The binder covers a surface where a helix, bearing exposed leucines and a phenylalanine, lies beside several strands, with polar loops and charged side chains around the rim. This surface belongs to a putative restriction endonuclease domain-containing protein from Eubacterium. All structures and binding outcomes described here are computed predictions, and none is an experimental measurement.

Target sequence: MDEHHLYELIDDMVLMAPRPGVLHQSILFNLSVALAPFFKGKTCRPFSELEVRLNKDIFVPDISVLCDPEKFSDQRYEGAPDIAVEILSPGSMRTDLFTKLNKYQLAGVQEYWIVSPKSKTIIVHTFWKREVSEYTLEETLASGIFEDLKIPLSDIFPKTP

Starting binder, 63 residues: RTFKLKTPKGEVEVEEEFIKKFFGPDIMDLFDDDEDFFPPGFENTPYFELFIENYKKYRAARQ

At the outset, binder Phe23, Ile27, Leu30 and Tyr47 lie along the target helix, near Phe98 and Leu101. Binder Lys21, Asp29 and Glu53 form salt bridges with target Glu134, Lys118 and Arg130, respectively. Each variant carries substitutions in the binder and is compared with the template, the best design up to that point.

## Positions 47 and 50

For predicted binding, tyrosine 47 to leucine with leucine 50 to isoleucine is inconsequential. In the binder's third helix, residue 47 keeps target Leu101 but releases Asn102, while residue 50 keeps target Gln105 and Arg130 but releases Phe127. New contacts, including binder Pro39 against target Phe98, may compensate. The template stands.

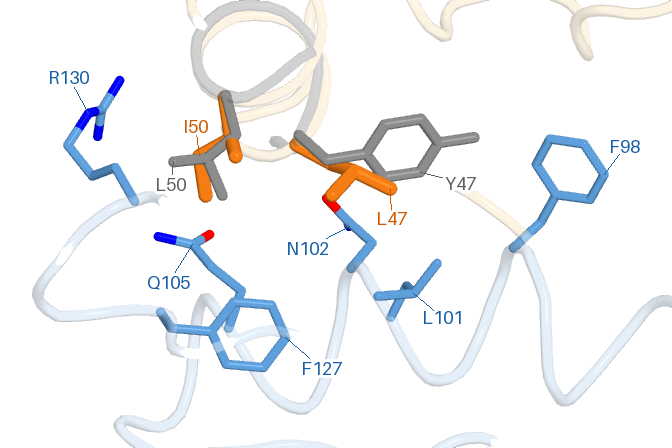
Tyrosine 47 to leucine and leucine 50 to isoleucine near target Leu101, Asn102 and Phe127, with old side chains gray, new ones orange and target residues blue. Each close-up shows one of several predicted models, with close polar atoms joined by dashes; some don't hold up in repeat predictions, and the text doesn't count them.

## Positions 30 and 49

With leucine 30 to tryptophan and glutamate 49 to tryptophan, binding is expected to stay level. Loop residue 30 trades packing against target Met93, Arg94 and Phe98 for a backbone hydrogen bond to Arg94. Residue 49 only grazes target Arg130, before and after. Neither large ring finds a surface to cover, and neither is kept.

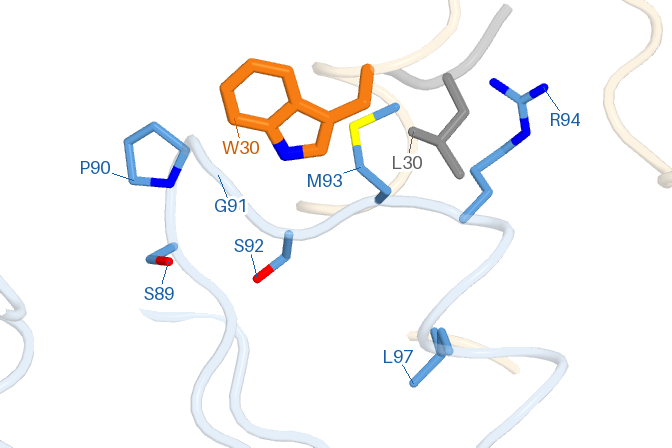
Leucine 30 to tryptophan, with target Met93, Arg94 and Leu97.

## Positions 25 and 53

With proline 25 to valine and glutamate 53 to lysine, engagement likely fades sharply. The variant has no reliable placement on the target. In the template, Pro25 in the second helix rests on target Ser119 and Thr121, and Glu53 pairs with target Arg130. Lysine would set positive charge against positive charge, a plausible cause, although the valine may contribute.

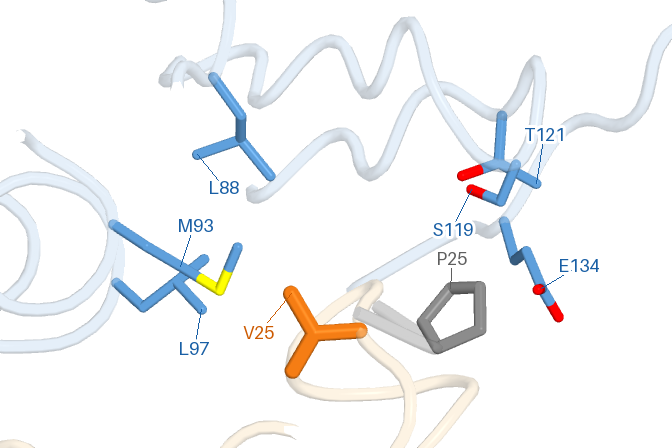
Proline 25 to valine, laid onto the template's pose, near target Ser119 and Thr121.

## Position 31

There is reason to expect that phenylalanine 31 to tyrosine makes binding stronger. This loop residue, previously without a lasting contact, now brushes target Arg94, and its hydroxyl may suit that polar edge. Binder Asp26 also shifts from target Leu88 and Met93 toward Ser116 and the Lys118 backbone, but the double tryptophan variant shows that shift without benefit. The contacts thus explain the gain only weakly. This variant becomes the template.

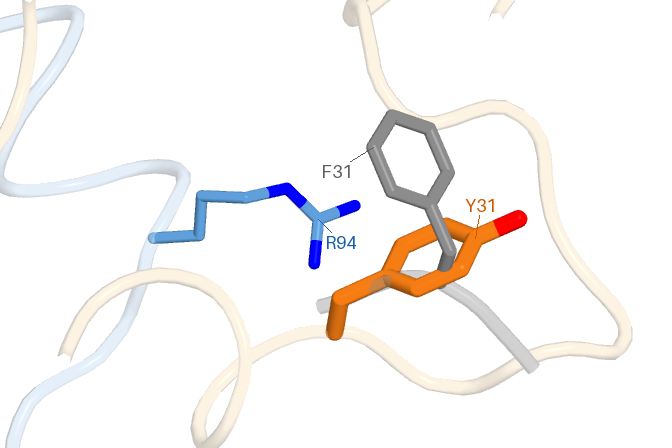
Phenylalanine 31 to tyrosine beside target Arg94.

## Positions 24 and 31

Glycine 24 to lysine with tyrosine 31 to histidine is predicted to be very harmful. No dependable pose emerges. Gly24 links the first two helices, close to target Ser116 and Ile123, where a long side chain may lack room or disturb the turn. Histidine simultaneously replaces the tyrosine beside target Arg94, so the cause cannot be assigned.

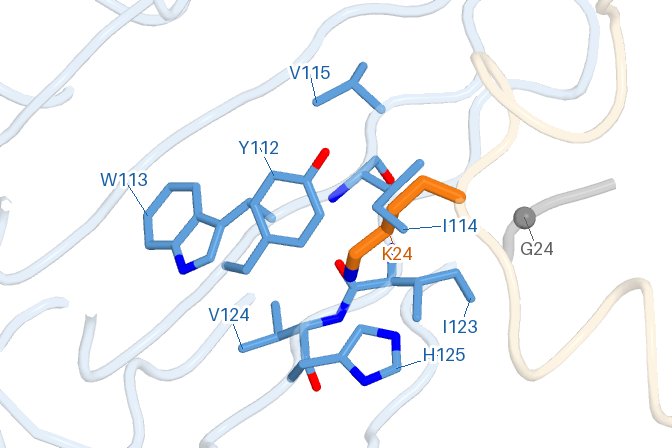
Glycine 24 to lysine, laid onto the template's pose, near target Ile114, Ile123 and His125.

## Positions 30 and 36

After leucine 30 to methionine and aspartate 36 to phenylalanine, binding is expected to decrease. Both new loop side chains reach target Phe98, and the methionine also meets Met93. However, both positions give up backbone hydrogen bonds to target Arg94, and binder Asp26 loses its bond to the target's Lys118 backbone. The extra nonpolar contact apparently fails to repay these losses.

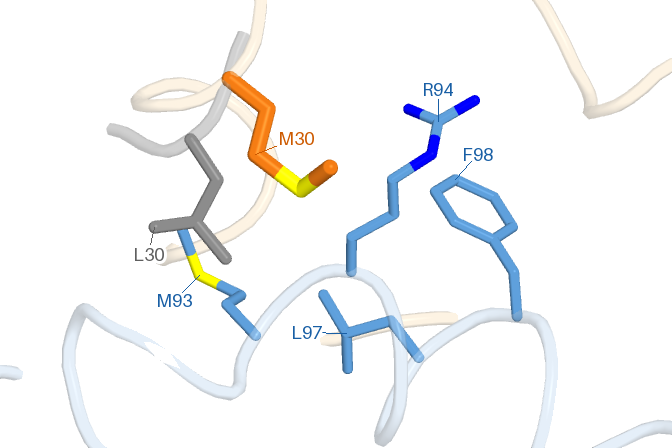
Leucine 30 to methionine, with the old binder laid onto the new pose, near target Met93, Arg94 and Phe98.

## Positions 23 and 31

With phenylalanine 23 to tryptophan and tyrosine 31 to tryptophan, engagement likely fades. Trp23, in the first helix, retains target Leu97, Phe98 and Leu101 and adds a hydrogen bond to the Leu97 backbone. Trp31 loses the light touch on target Arg94, and binder Asp26 slips back toward target Leu88 and Met93. Either bulky ring could be unsettling the fit.

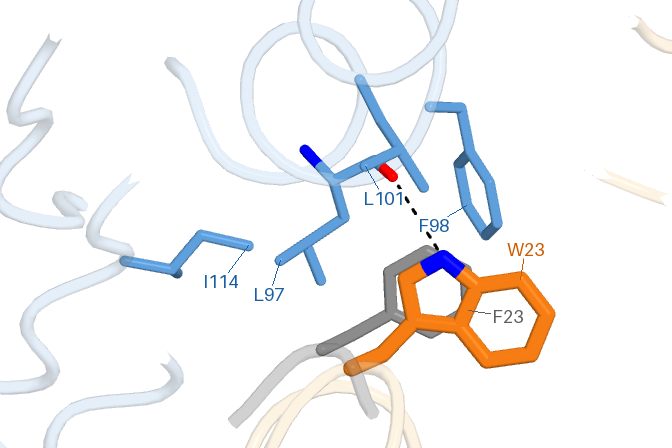
Phenylalanine 23 to tryptophan among target Leu97, Phe98, Leu101 and Ile114.

## Position 53

There is reason to expect that glutamate 53 to aspartate makes binding much weaker. The salt bridge to target Arg130 survives, but the shorter side chain no longer lies against the arginine. Binder Asp26 also loses its bond to the target's Lys118 backbone. Reach evidently matters as well as charge, though these changes hardly account for so large a drop.

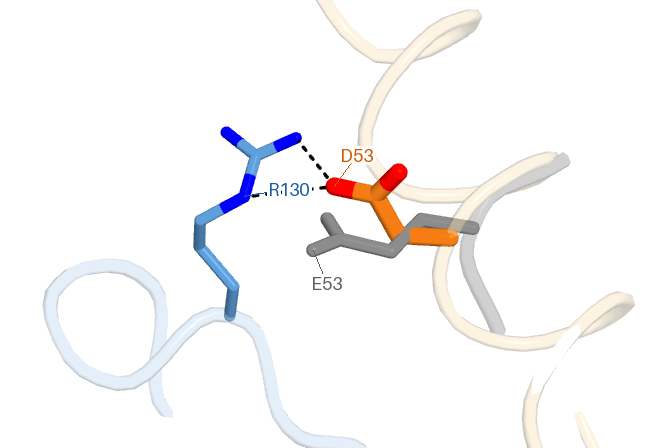
Glutamate 53 to aspartate opposite target Arg130.

## Position 35

For modelled binding, glutamate 35 to aspartate is harmful. The loop glutamate forms a salt bridge with target Arg94, which aspartate, one carbon shorter, scarcely reaches. Binder Ile27 also loses Arg94, and Leu30 loses target Ser92, suggesting that the neighboring interface loosens. The glutamate stays.

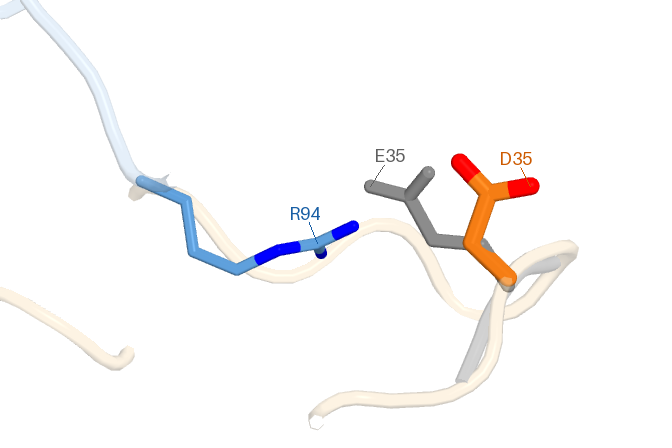
Glutamate 35 to aspartate beside target Arg94.

## Position 30

With leucine 30 to lysine, binding is expected to fall below the template's. Leucine lies against target Ser92 and Arg94 and makes a backbone hydrogen bond to the latter. Lysine keeps Ser92 and bonds to the target's Ser89 backbone, but abandons Arg94. A positive charge is probably a poor neighbor for that arginine.

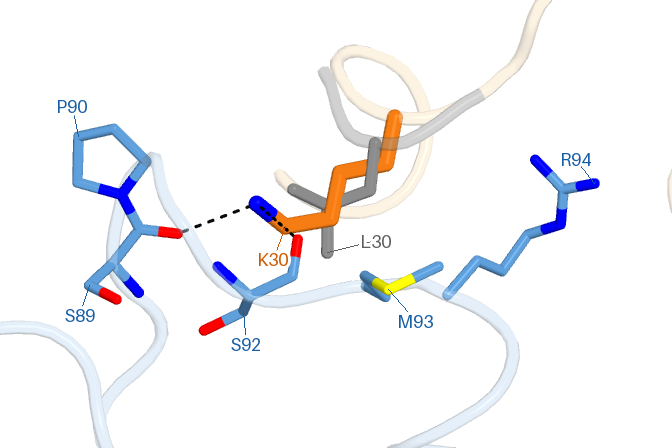
Leucine 30 to lysine near target Ser89, Ser92 and Arg94.

## Positions 29 and 36

With aspartate 29 to tyrosine and aspartate 36 to leucine, engagement likely fades markedly. Tyr29, in the second helix, replaces a salt bridge to target Lys118 with simple packing, while Leu36 loses the backbone hydrogen bond to target Arg94. Binder Asp26 sheds bonds to the target's Lys118 and Ser119 backbone. Removing two acids near basic target residues plausibly explains the loss, and the template stands.

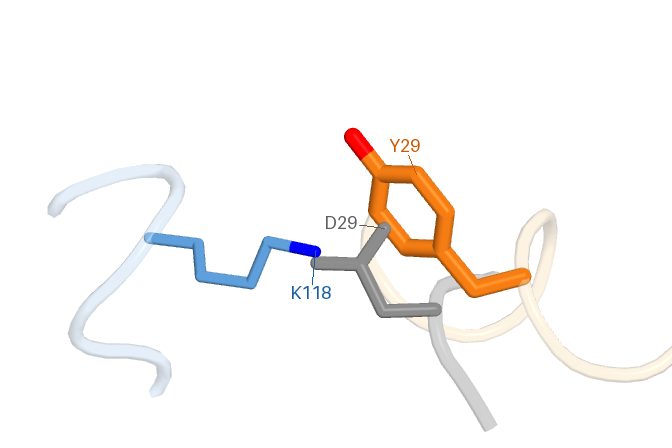
Aspartate 29 to tyrosine against target Lys118.

## Positions 23 and 46

There is reason to expect that phenylalanine 23 to leucine with proline 46 to valine makes binding stronger. The smaller Leu23 keeps target Phe98 but leaves Leu97 and Leu101. Val46, early in the third helix, keeps target Leu106, adds Gln105 and makes a backbone hydrogen bond to Asn102, perhaps through the amide hydrogen that proline lacks. The gain belongs to the pair, and comes even though binder Glu35 and Asp36 release target Arg94. Both substitutions enter the template.

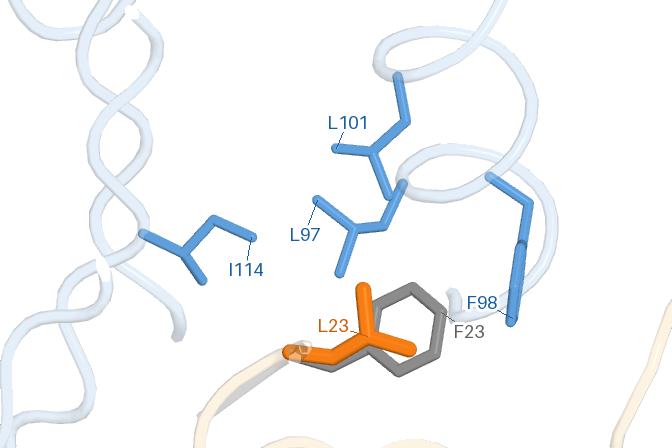
Phenylalanine 23 to leucine among target Leu97, Phe98 and Leu101.

## Position 35

For predicted binding, glutamate 35 to arginine is inconsequential. In this template the glutamate no longer holds target Arg94, and arginine merely skims target Thr95. Charge reversal is probably tolerated because there is no salt bridge left to break. The arginine is not adopted.

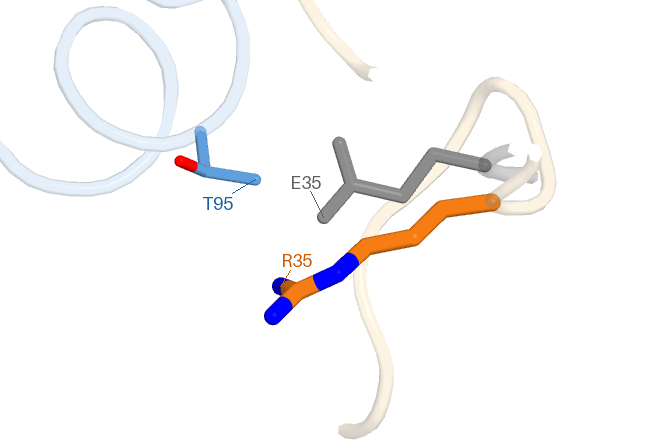
Glutamate 35 to arginine near target Thr95.

## Positions 21 and 45

After lysine 21 to phenylalanine and threonine 45 to serine, binding is expected to decrease. Phe21, in the first helix, lies against target Val132 and Glu134 but cannot replace the salt bridge to Glu134. Loop residue 45 touches target Asn102 either way. The lost charge pair is the likelier cause, although the serine is not tested alone.

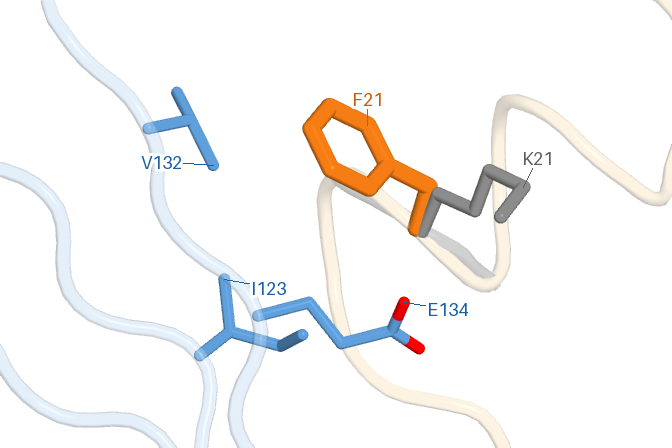
Lysine 21 to phenylalanine near target Ile123, Val132 and Glu134.

## Positions 37 and 47

With phenylalanine 37 to glutamine and tyrosine 47 to tryptophan, engagement likely fades steeply. Loop residue Phe37 covers target Arg94 and Phe98, whereas glutamine holds neither. Trp47 keeps target Leu101 and Asn102 and reaches Phe98, but loses Phe127 and the hydrogen bond to His125. Binder Leu23 also leaves target Phe98. Lost aromatic packing and crowding could both contribute.

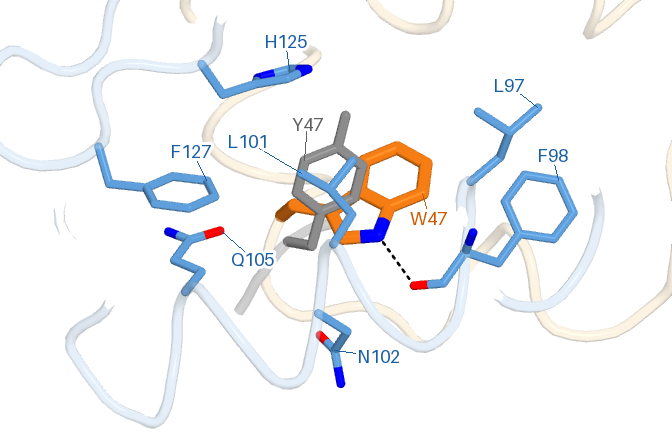
Tyrosine 47 to tryptophan among target Phe98, Leu101, His125 and Phe127.

## Positions 47 and 59

There is reason to expect that tyrosine 47 to alanine with arginine 59 to glutamine makes binding stronger. Ala47 gives up target His125 and Phe127, yet keeps Leu101 and Asn102 and gains a backbone hydrogen bond to Asn102. Binder Phe22, Leu23 and Leu50 now reach target Leu101, Leu97 and Gln105, respectively, as though removing the ring lets the helices settle. Residue 59 makes no lasting contact in either form, but an indirect contribution remains possible. Both substitutions enter the template.

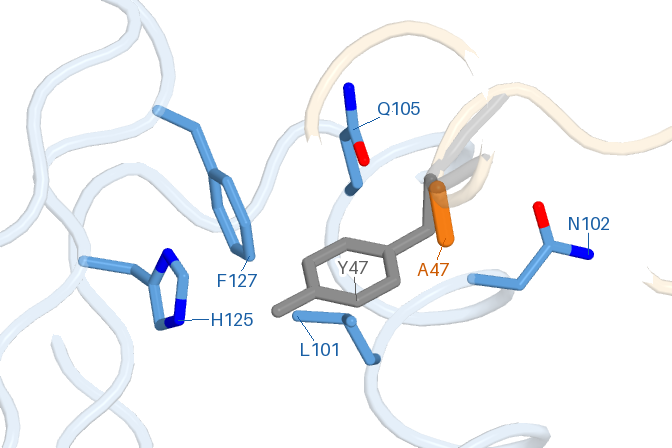
Tyrosine 47 to alanine near target Leu101, Asn102, His125 and Phe127.

## Positions 25 and 47

For predicted binding, proline 25 to glycine with alanine 47 to threonine is inconsequential. Gly25 exchanges packing on target Ser119 and Thr121 for a backbone hydrogen bond to Ser116. Thr47 adds hydrogen bonds to target Gln105, but binder Phe22 and Ile27 lose target Leu101 and Leu97. Polar gains and packing losses seem to cancel, and the template stands.

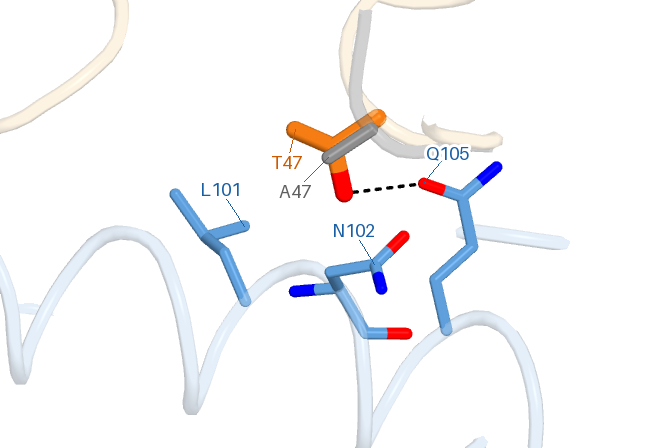
Alanine 47 to threonine beside target Leu101, Asn102 and Gln105.

## The resulting design

The best design carries phenylalanine 23 to leucine, phenylalanine 31 to tyrosine, proline 46 to valine, tyrosine 47 to alanine and arginine 59 to glutamine. It is predicted to bind far better than the starting binder, with a confidently modelled interface.

Final sequence: RTFKLKTPKGEVEVEEEFIKKFLGPDIMDLYDDDEDFFPPGFENTVAFELFIENYKKYQAARQ

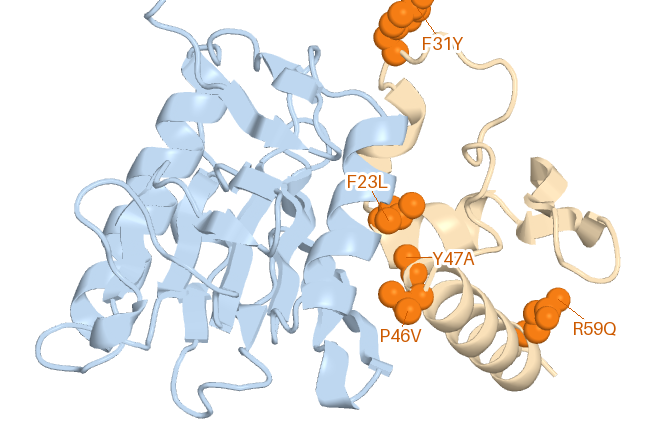
The final complex, with the target pale blue, the binder pale orange and side chains that differ from the start as orange spheres.

## What the target wants

The predictions favor nonpolar cover for the target helix. Binder Phe22, Leu23 and Ile27 share target Leu97, Phe98 and Leu101, while Phe37, Phe38, Pro39 and Phe42 gather around Phe98. Compact side chains at binder positions 46 and 47 appear to let the backbone bond to target Asn102 and Gln105, with Leu50 covering target Phe127.

At the rim, the predictions favor complementary charges: binder Lys21 for target Glu134, Asp29 for Lys118, and especially the full length of Glu53 for Arg130. Binder Asp26 supplies hydrogen bonds to the target from Ser116 to Ser119, and Leu30 and Tyr31 suit the edge near target Arg94.

They argue against shortening Glu53, placing lysine at position 30 or trading salt bridges for aromatic rings. Paired substitutions also counsel caution about replacing Gly24, Asp36 or Phe37. Added bulk is a poor bet on this surface, since no variant introducing tryptophan improves predicted binding.